# Editing a nanobody against a Dactylosporangium sulfate transporter

The target was a sulfate transporter from Dactylosporangium, possibly a single domain of it.

Target sequence: MISVDGELTVMNAAEQHERLLRALGDSPLEVGLAGVTELDTAGLQVLLLLSREAARRGVAVSFAGHSPAVLDVLELVGLSPSLEVDS

Starting nanobody (numbered sequentially, not by an antibody scheme): QVQLVESGGGVVQPGRSLRLSCAASGSISNIVLMGWYRQAPGKQRELVASILSYDGSPNYADSVKGRFTISRDNSKNTMYLQMNSLKPEDTAVYYCYADKLPSLTSGSFSFEVYWGQGTQVTVSS

A model of the two together, with the target as the first chain:
Amino acid sequence: MISVDGELTVMNAAEQHERLLRALGDSPLEVGLAGVTELDTAGLQVLLLLSREAARRGVAVSFAGHSPAVLDVLELVGLSPSLEVDS
Amino acid sequence: QVQLVESGGGVVQPGRSLRLSCAASGSISNIVLMGWYRQAPGKQRELVASILSYDGSPNYADSVKGRFTISRDNSKNTMYLQMNSLKPEDTAVYYCYADKLPSLTSGSFSFEVYWGQGTQVTVSS
């Protein structure tokens, strides 16, 4: 598991993206987010870009240990499935 | 399930423009990002552009910056790629792409990835 601690924002998104991509091999990768204290849209794109690259390679990526900062952003961008009924 | 349907591809001369559309349907409430990949003959699929649902923040490959513009119409659940100043090297099948956030009921998650069927863009004289 590789962890992201502190901010994941426009200030360090490129550095964190490169760091996470280097950790992405041919085995499943778990990314720990419990230590993330601040997340903005640039940081969210880092997570999504990592997920897309992993999918392209056929390698699993999962994210674990959400912090309050991460959960706040995820709730804003991805509406709770239980609140919208699509069928 | 999310369905993505691309349209707007075609054959154009160098220097001309095209606008691609991608309509999303199905269980679309949790789509957090949409975008475009392309695949030229004999090459790997590469990212072209993406747009974040939350605030519309775009991301572009260096090869298309300044020429292509990604946008969304939330009322129609449709994403667009405006492709200006087209070059022969832009010739490819263009695929619509979406990431969906799953339920956060466990201590870990992965984004769900969806692809369209593709639309051909050919830039040739």

All structures and binding outcomes here were predicted by a computer model, and none was measured.

## Trial 1: S29Y/D99E

Binder S29, in CDR1, grazed target L79, while D99, in CDR3, rested against target L48. In the S29Y/D99E variant, predicted recognition of the target was about the same as in the starting design, which remained the baseline.

Y29 only skimmed target G78, L79 and S80. The longer E99 kept the L48 contact and formed a salt bridge with target R52, but the charge pairing came with no net gain.

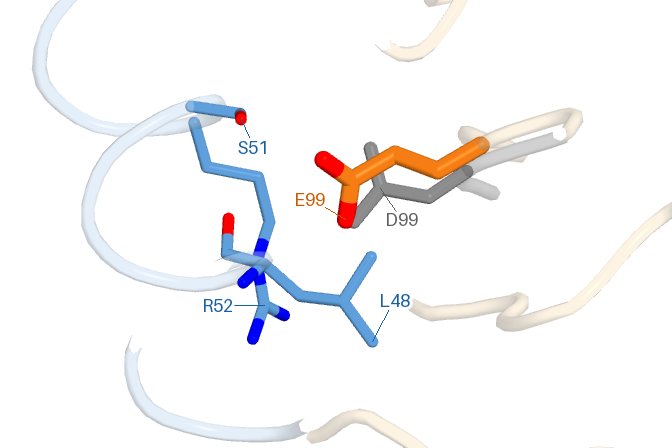
D99E beside target L48, S51 and R52, with the old side chain in gray, the new one in orange and target residues in blue. The close-ups each come from a single predicted structure, whose polar contacts are dashed; the description keeps to bonds found in a majority of the models.

## Trial 2: F109V/S110I

In CDR3, F109 lay against target F63, H66 and L74 and shared a backbone hydrogen bond with F63. Its neighbor S110 hydrogen-bonded to the backbone of target V61. Where F109V/S110I was made, predicted affinity fell sharply.

The model could not place this variant reliably. Valine may have been too small to replace the ring, and isoleucine lacked serine's hydroxyl, but the two effects could not be separated.

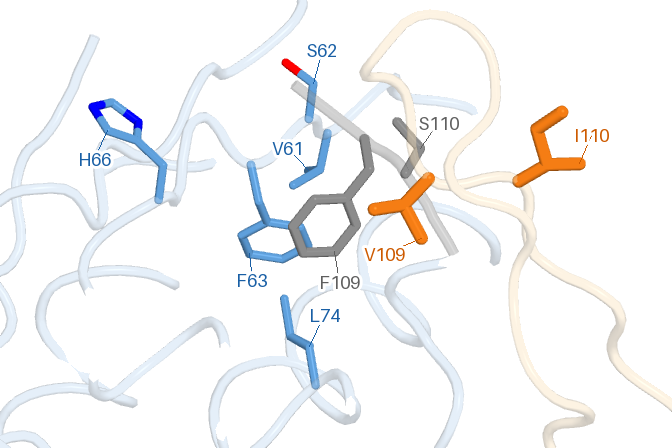
F109V/S110I with target V61, S62, F63, H66 and L74.

## Trial 3: N30G/Y54K

N30, in CDR1, hydrogen-bonded to the backbone of target L79, and Y54, in CDR2, covered target T41, L76 and V77. Per the model, N30G/Y54K probably impaired recognition of the target.

No dependable bound structure emerged. A charged lysine plausibly suited that largely nonpolar patch less well than a ring, although glycine also removed a hydrogen-bonding side chain and may have loosened CDR1.

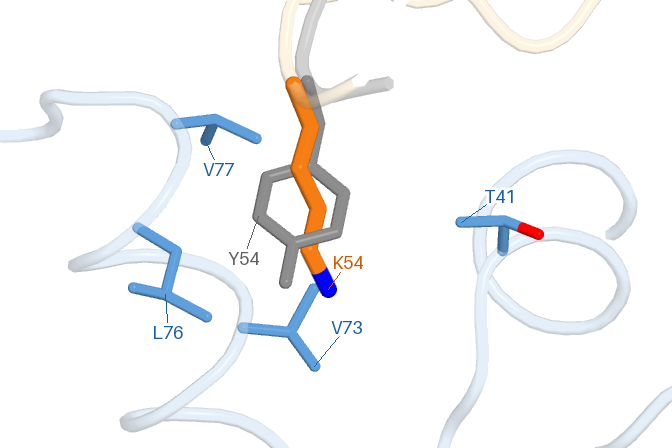
Y54K with target T41, V73, L76 and V77.

## Trial 4: G26S/S103N

G26, in CDR1, had no persistent contact with the target, and S103, in CDR3, just brushed target P81. The computed annotation for G26S/S103N was affinity-neutral.

Neither new residue engaged the target consistently, though binder D99 gained contact with target R52. Both positions seemed peripheral enough to accept small polar side chains.

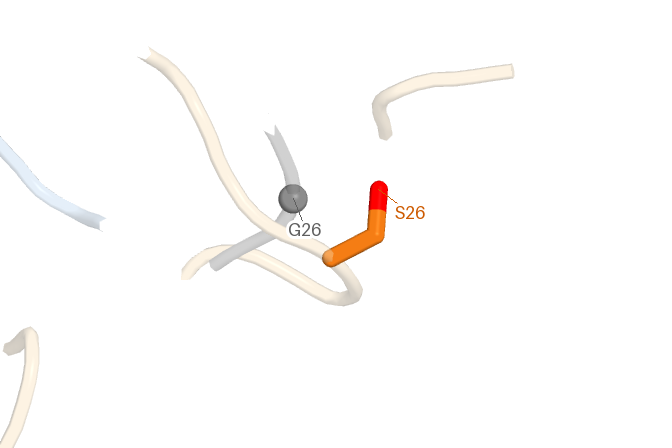
G26S, with no target residue near enough to be drawn.

## Trial 5: L52V/D99G

Binder L52, in CDR2, leaned on target Q45, and binder D99 met L48 on the same target helix. Compared with the baseline, L52V/D99G produced looser predicted binding.

The variant's placement was uncertain. Both edits shortened side chains and may have left the helix less well covered, while glycine could also have made CDR3 more flexible.

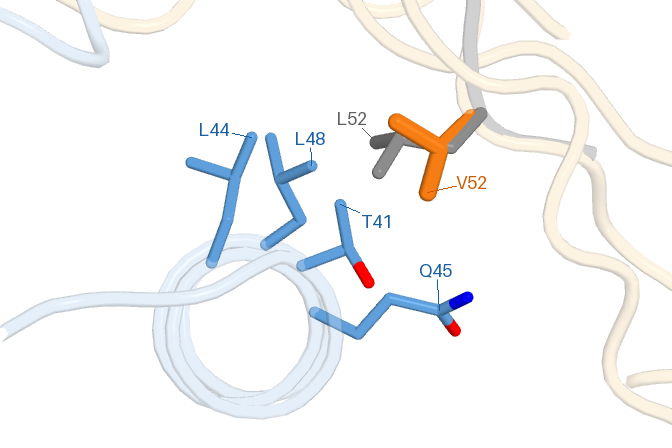
L52V, laid onto the baseline's pose, with target T41, L44, Q45 and L48.

## Trial 6: S29Y/F109M

Binder S29 lay at the edge of target L79, while the F109 ring sat among target F63, H66 and L74. In the S29Y/F109M variant, predicted recognition was far poorer.

The model settled on no clear binding mode. Since S29Y had been tolerated in trial 1, F109M was the likelier cause. Methionine is hydrophobic, but its flexible chain may have been a poor substitute for a flat, rigid ring.

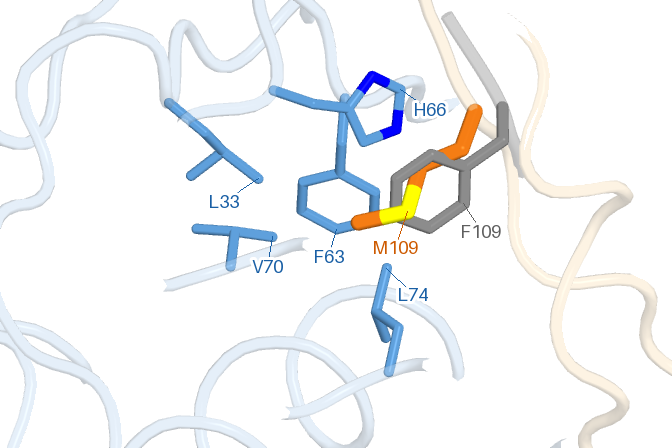
F109M with target L33, F63, H66, V70 and L74.

## Trial 7: N30D/S108Q

Binder N30 bonded to the backbone of target L79, and S108, in CDR3, touched target A64. Where N30D/S108Q was made, modelled affinity was preserved, and the baseline stayed unchanged.

D30 lost the hydrogen bond and merely grazed target G78, whereas Q108 reached out to hydrogen-bond with target E30 and S62. Binder L33 and S50 also engaged target Q45, and binder V113 met target R52. Either the N30 bond mattered little or these gains offset its loss.

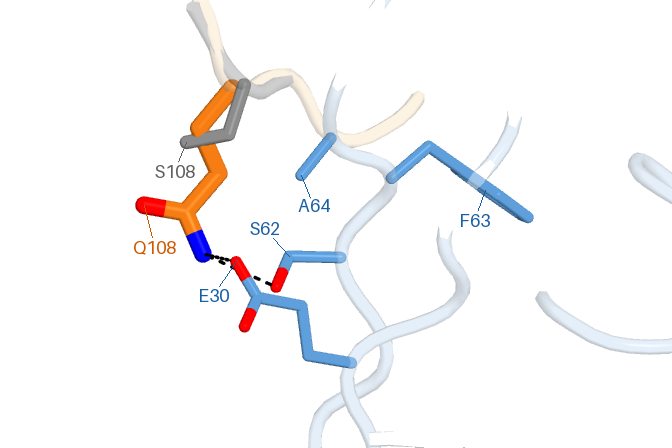
S108Q with target E30, S62, F63 and A64.

## Trial 8: Y97N/F109D

Y97, in CDR3, lay against target R52, and binder F109 contacted target F63, H66 and L74. Per the model, Y97N/F109D probably impaired recognition severely.

There was no trustworthy complex to inspect. Burying a charged aspartate among mostly nonpolar residues would be costly, though losing the ring at binder position 97 may have contributed.

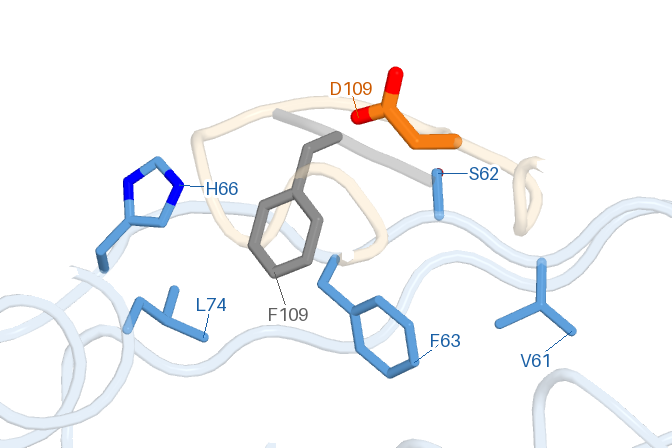
F109D, laid onto the baseline's pose, with target V61, S62, F63, H66 and L74.

## Trial 9: L33I/F109T

Binder L33, in CDR1, touched target L48 and R52, while F109 bridged the target's F63 strand and L74 helix. The computed annotation for L33I/F109T was strongly affinity-reducing.

New contacts could not be assigned reliably. Small, polar threonine probably failed to fill the ring's space, in line with the earlier replacements of F109. The effect of L33I alone was unknown.

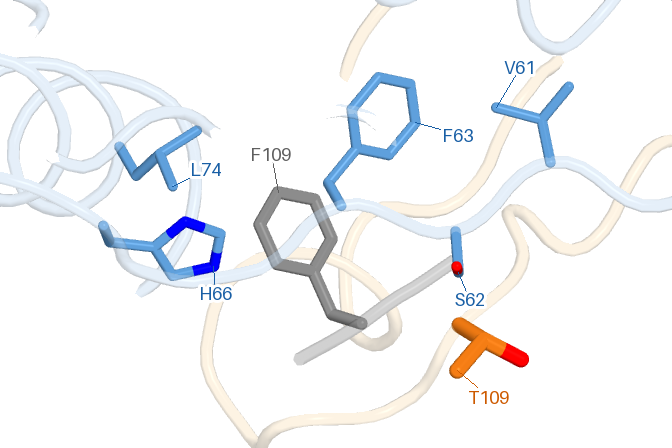
F109T with target V61, S62, F63, H66 and L74.

## Trial 10: S27T/F111I

S27, in CDR1, made no lasting target contact, and F111, in CDR3, nestled against target L47, L48, S51 and F63. S27T/F111I produced predicted binding roughly equivalent to the baseline's and was not kept.

T27 stayed out of the interface, and I111 touched the same residues as the ring had. The binder shifted, bringing its D99 against target R52 and its V113 against target S51 and R52. This site apparently accepted an aliphatic side chain, given some readjustment.

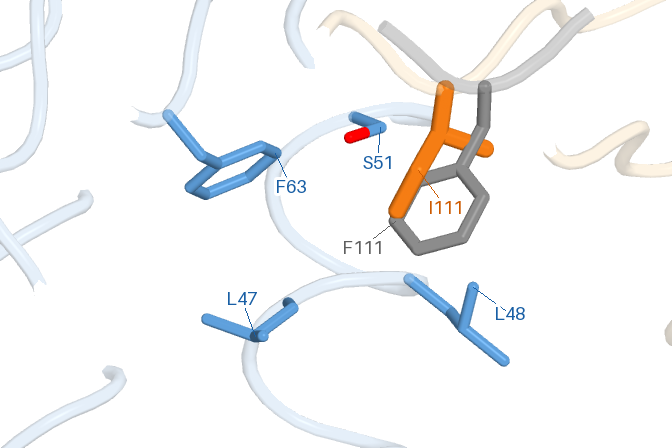
F111I with target L47, L48, S51 and F63.

## Trial 11: Y54F/Y97E

Binder Y54 rested on target T41, L76 and V77, and Y97 on target R52. In the Y54F/Y97E variant, predicted recognition was intact, and the baseline did not change.

F54 kept the same partners, suggesting that the tyrosine hydroxyl was dispensable. E97 hardly reached R52 despite their opposite charges, while binder framework residue Y37 gained a hydrogen bond to that arginine and may have compensated.

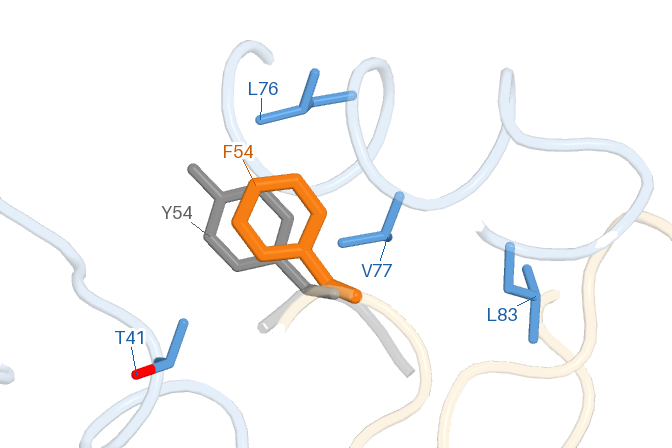
Y54F with target T41, L76, V77 and L83.

## Trial 12: S50A/S110T

S50, in CDR2, hydrogen-bonded to target R52, and binder S110 to the backbone of target V61. Where S50A/S110T was made, computed affinity held about level, and the edits were not adopted.

A50 had no stable target contact, T110 lay against target S62, and binder D99 picked up contact with R52. Neither serine's hydrogen bond appeared essential.

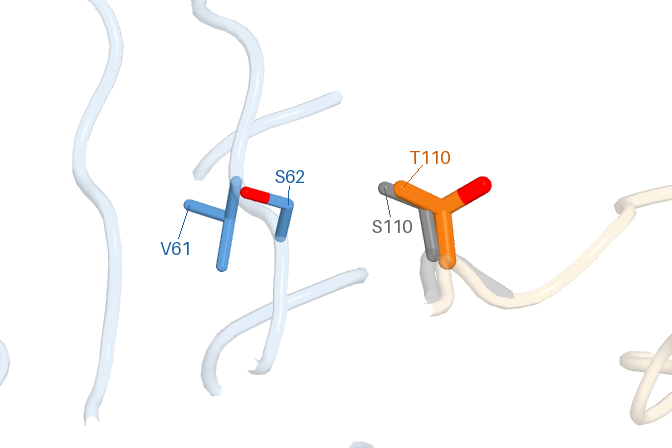
S110T with target V61 and S62.

## Trial 13: L52F/L104Y

Binder L52 touched target Q45, and L104, in CDR3, touched target L74. Per the model, L52F/L104Y probably enhanced recognition by a large margin, and it became the baseline.

F52 spread across target T41, L44 and Q45. Y104 covered target L71 and L74 and made a backbone hydrogen bond to target H66. Binder Y37 and V113 gained contacts with target R52, while binder S108 lost its contact with target A64 and S110 its bond to target V61. The larger rings likely buried helical surface that the leucines had left exposed, although neither edit was tested alone.

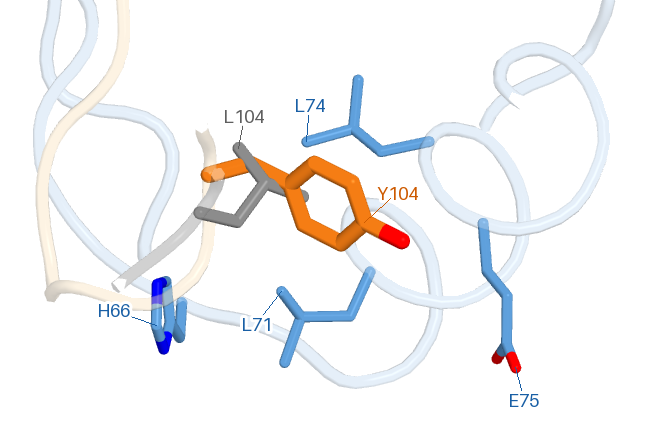
L104Y with target H66, L71, L74 and E75.

## Trial 14: L33T/F109V

In the new baseline, binder L33 touched target L48. F109 sat among the target's own L33, F63, V70 and L74, still backbone-bonded to F63. The predicted annotation for L33T/F109V was strongly affinity-reducing.

The model found no convincing arrangement for the pair. Threonine may have weakened the nonpolar contact with L48, but the recurring factor was removal of F109, for which the added rings apparently could not compensate.

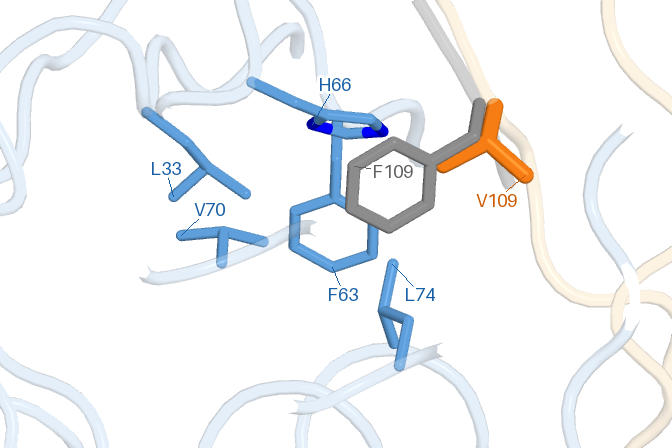
F109V with target L33, F63, H66, V70 and L74.

## Trial 15: Y97F/S106N

Binder Y97 now both lay against target R52 and hydrogen-bonded to it. S106, in CDR3, made a backbone hydrogen bond to target H66. Compared with the baseline, Y97F/S106N produced tighter predicted binding, and both edits were carried forward.

F97 stayed against R52 without the hydrogen bond, N106 only brushed H66, and binder S108 regained target A64. These contacts did not readily explain the gain, and neither edit could be credited alone.

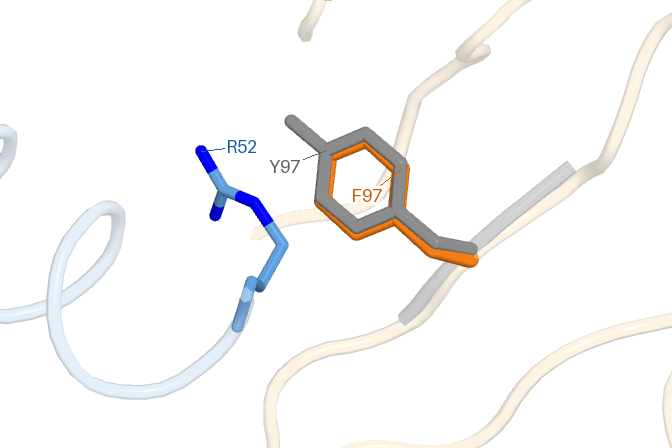
Y97F with target R52.

## Trial 16: Y54K/G107S

Binder Y54 lay on target L76 and V77, and G107, in CDR3, skimmed target F63 through H66. In the Y54K/G107S variant, predicted recognition was far poorer.

K54 kept only a faint contact with L76. S107 formed a backbone hydrogen bond with target G65, the backbone bond to target H66 passed from binder Y104 to T105, and binder S108 left target A64. As in trial 3, losing the ring at position 54 was a plausible cause, though the changes in CDR3 may also have mattered.

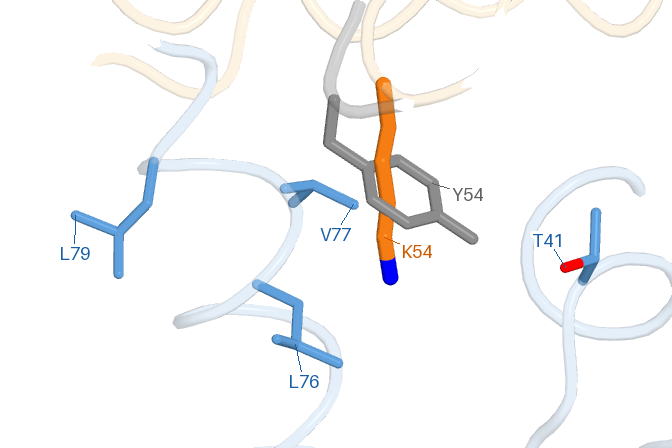
Y54K with target T41, L76, V77 and L79.

## Final design

The best design carried L52F/Y97F/L104Y/S106N. It was predicted to bind far better than the starting nanobody, and its interface was modelled with confidence.

Final sequence: QVQLVESGGGVVQPGRSLRLSCAASGSISNIVLMGWYRQAPGKQRELVASIFSYDGSPNYADSVKGRFTISRDNSKNTMYLQMNSLKPEDTAVYYCFADKLPSYTNGSFSFEVYWGQGTQVTVSS

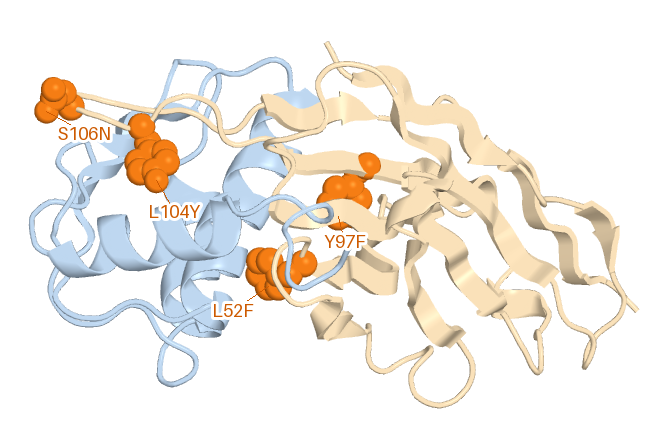
The whole final complex, with the target in pale blue, the binder in pale orange and side chains that differ from the start as orange spheres.

## What this target wants from a binder

The predictions favored phenylalanine at binder position 109, set against target L33, F63, H66 and L74 and backbone-paired with the F63 strand. Every variant carrying valine, methionine, aspartate or threonine there fared far worse, although each also had a second edit.

They also favored aromatic cover of the target's helices. Binder F52 on target T41, L44 and Q45 and binder Y104 on target L71, L74 and E75 arrived together in the largest gain. Binder position 54 accepted tyrosine or phenylalanine over target L76 and V77, and position 111 accepted phenylalanine or isoleucine near target L48 and F63. Target R52 ended up surrounded by binder Y37, F97, V113 and W115, with D99 supplying a salt bridge.

Binder positions 26, 27, 29 and 103 tolerated the edits tried, and the hydrogen bonds from 30, 50 and 110 appeared expendable. The predictions argued against replacing F109, putting lysine at 54, or shortening the side chains at 52 and 99 together.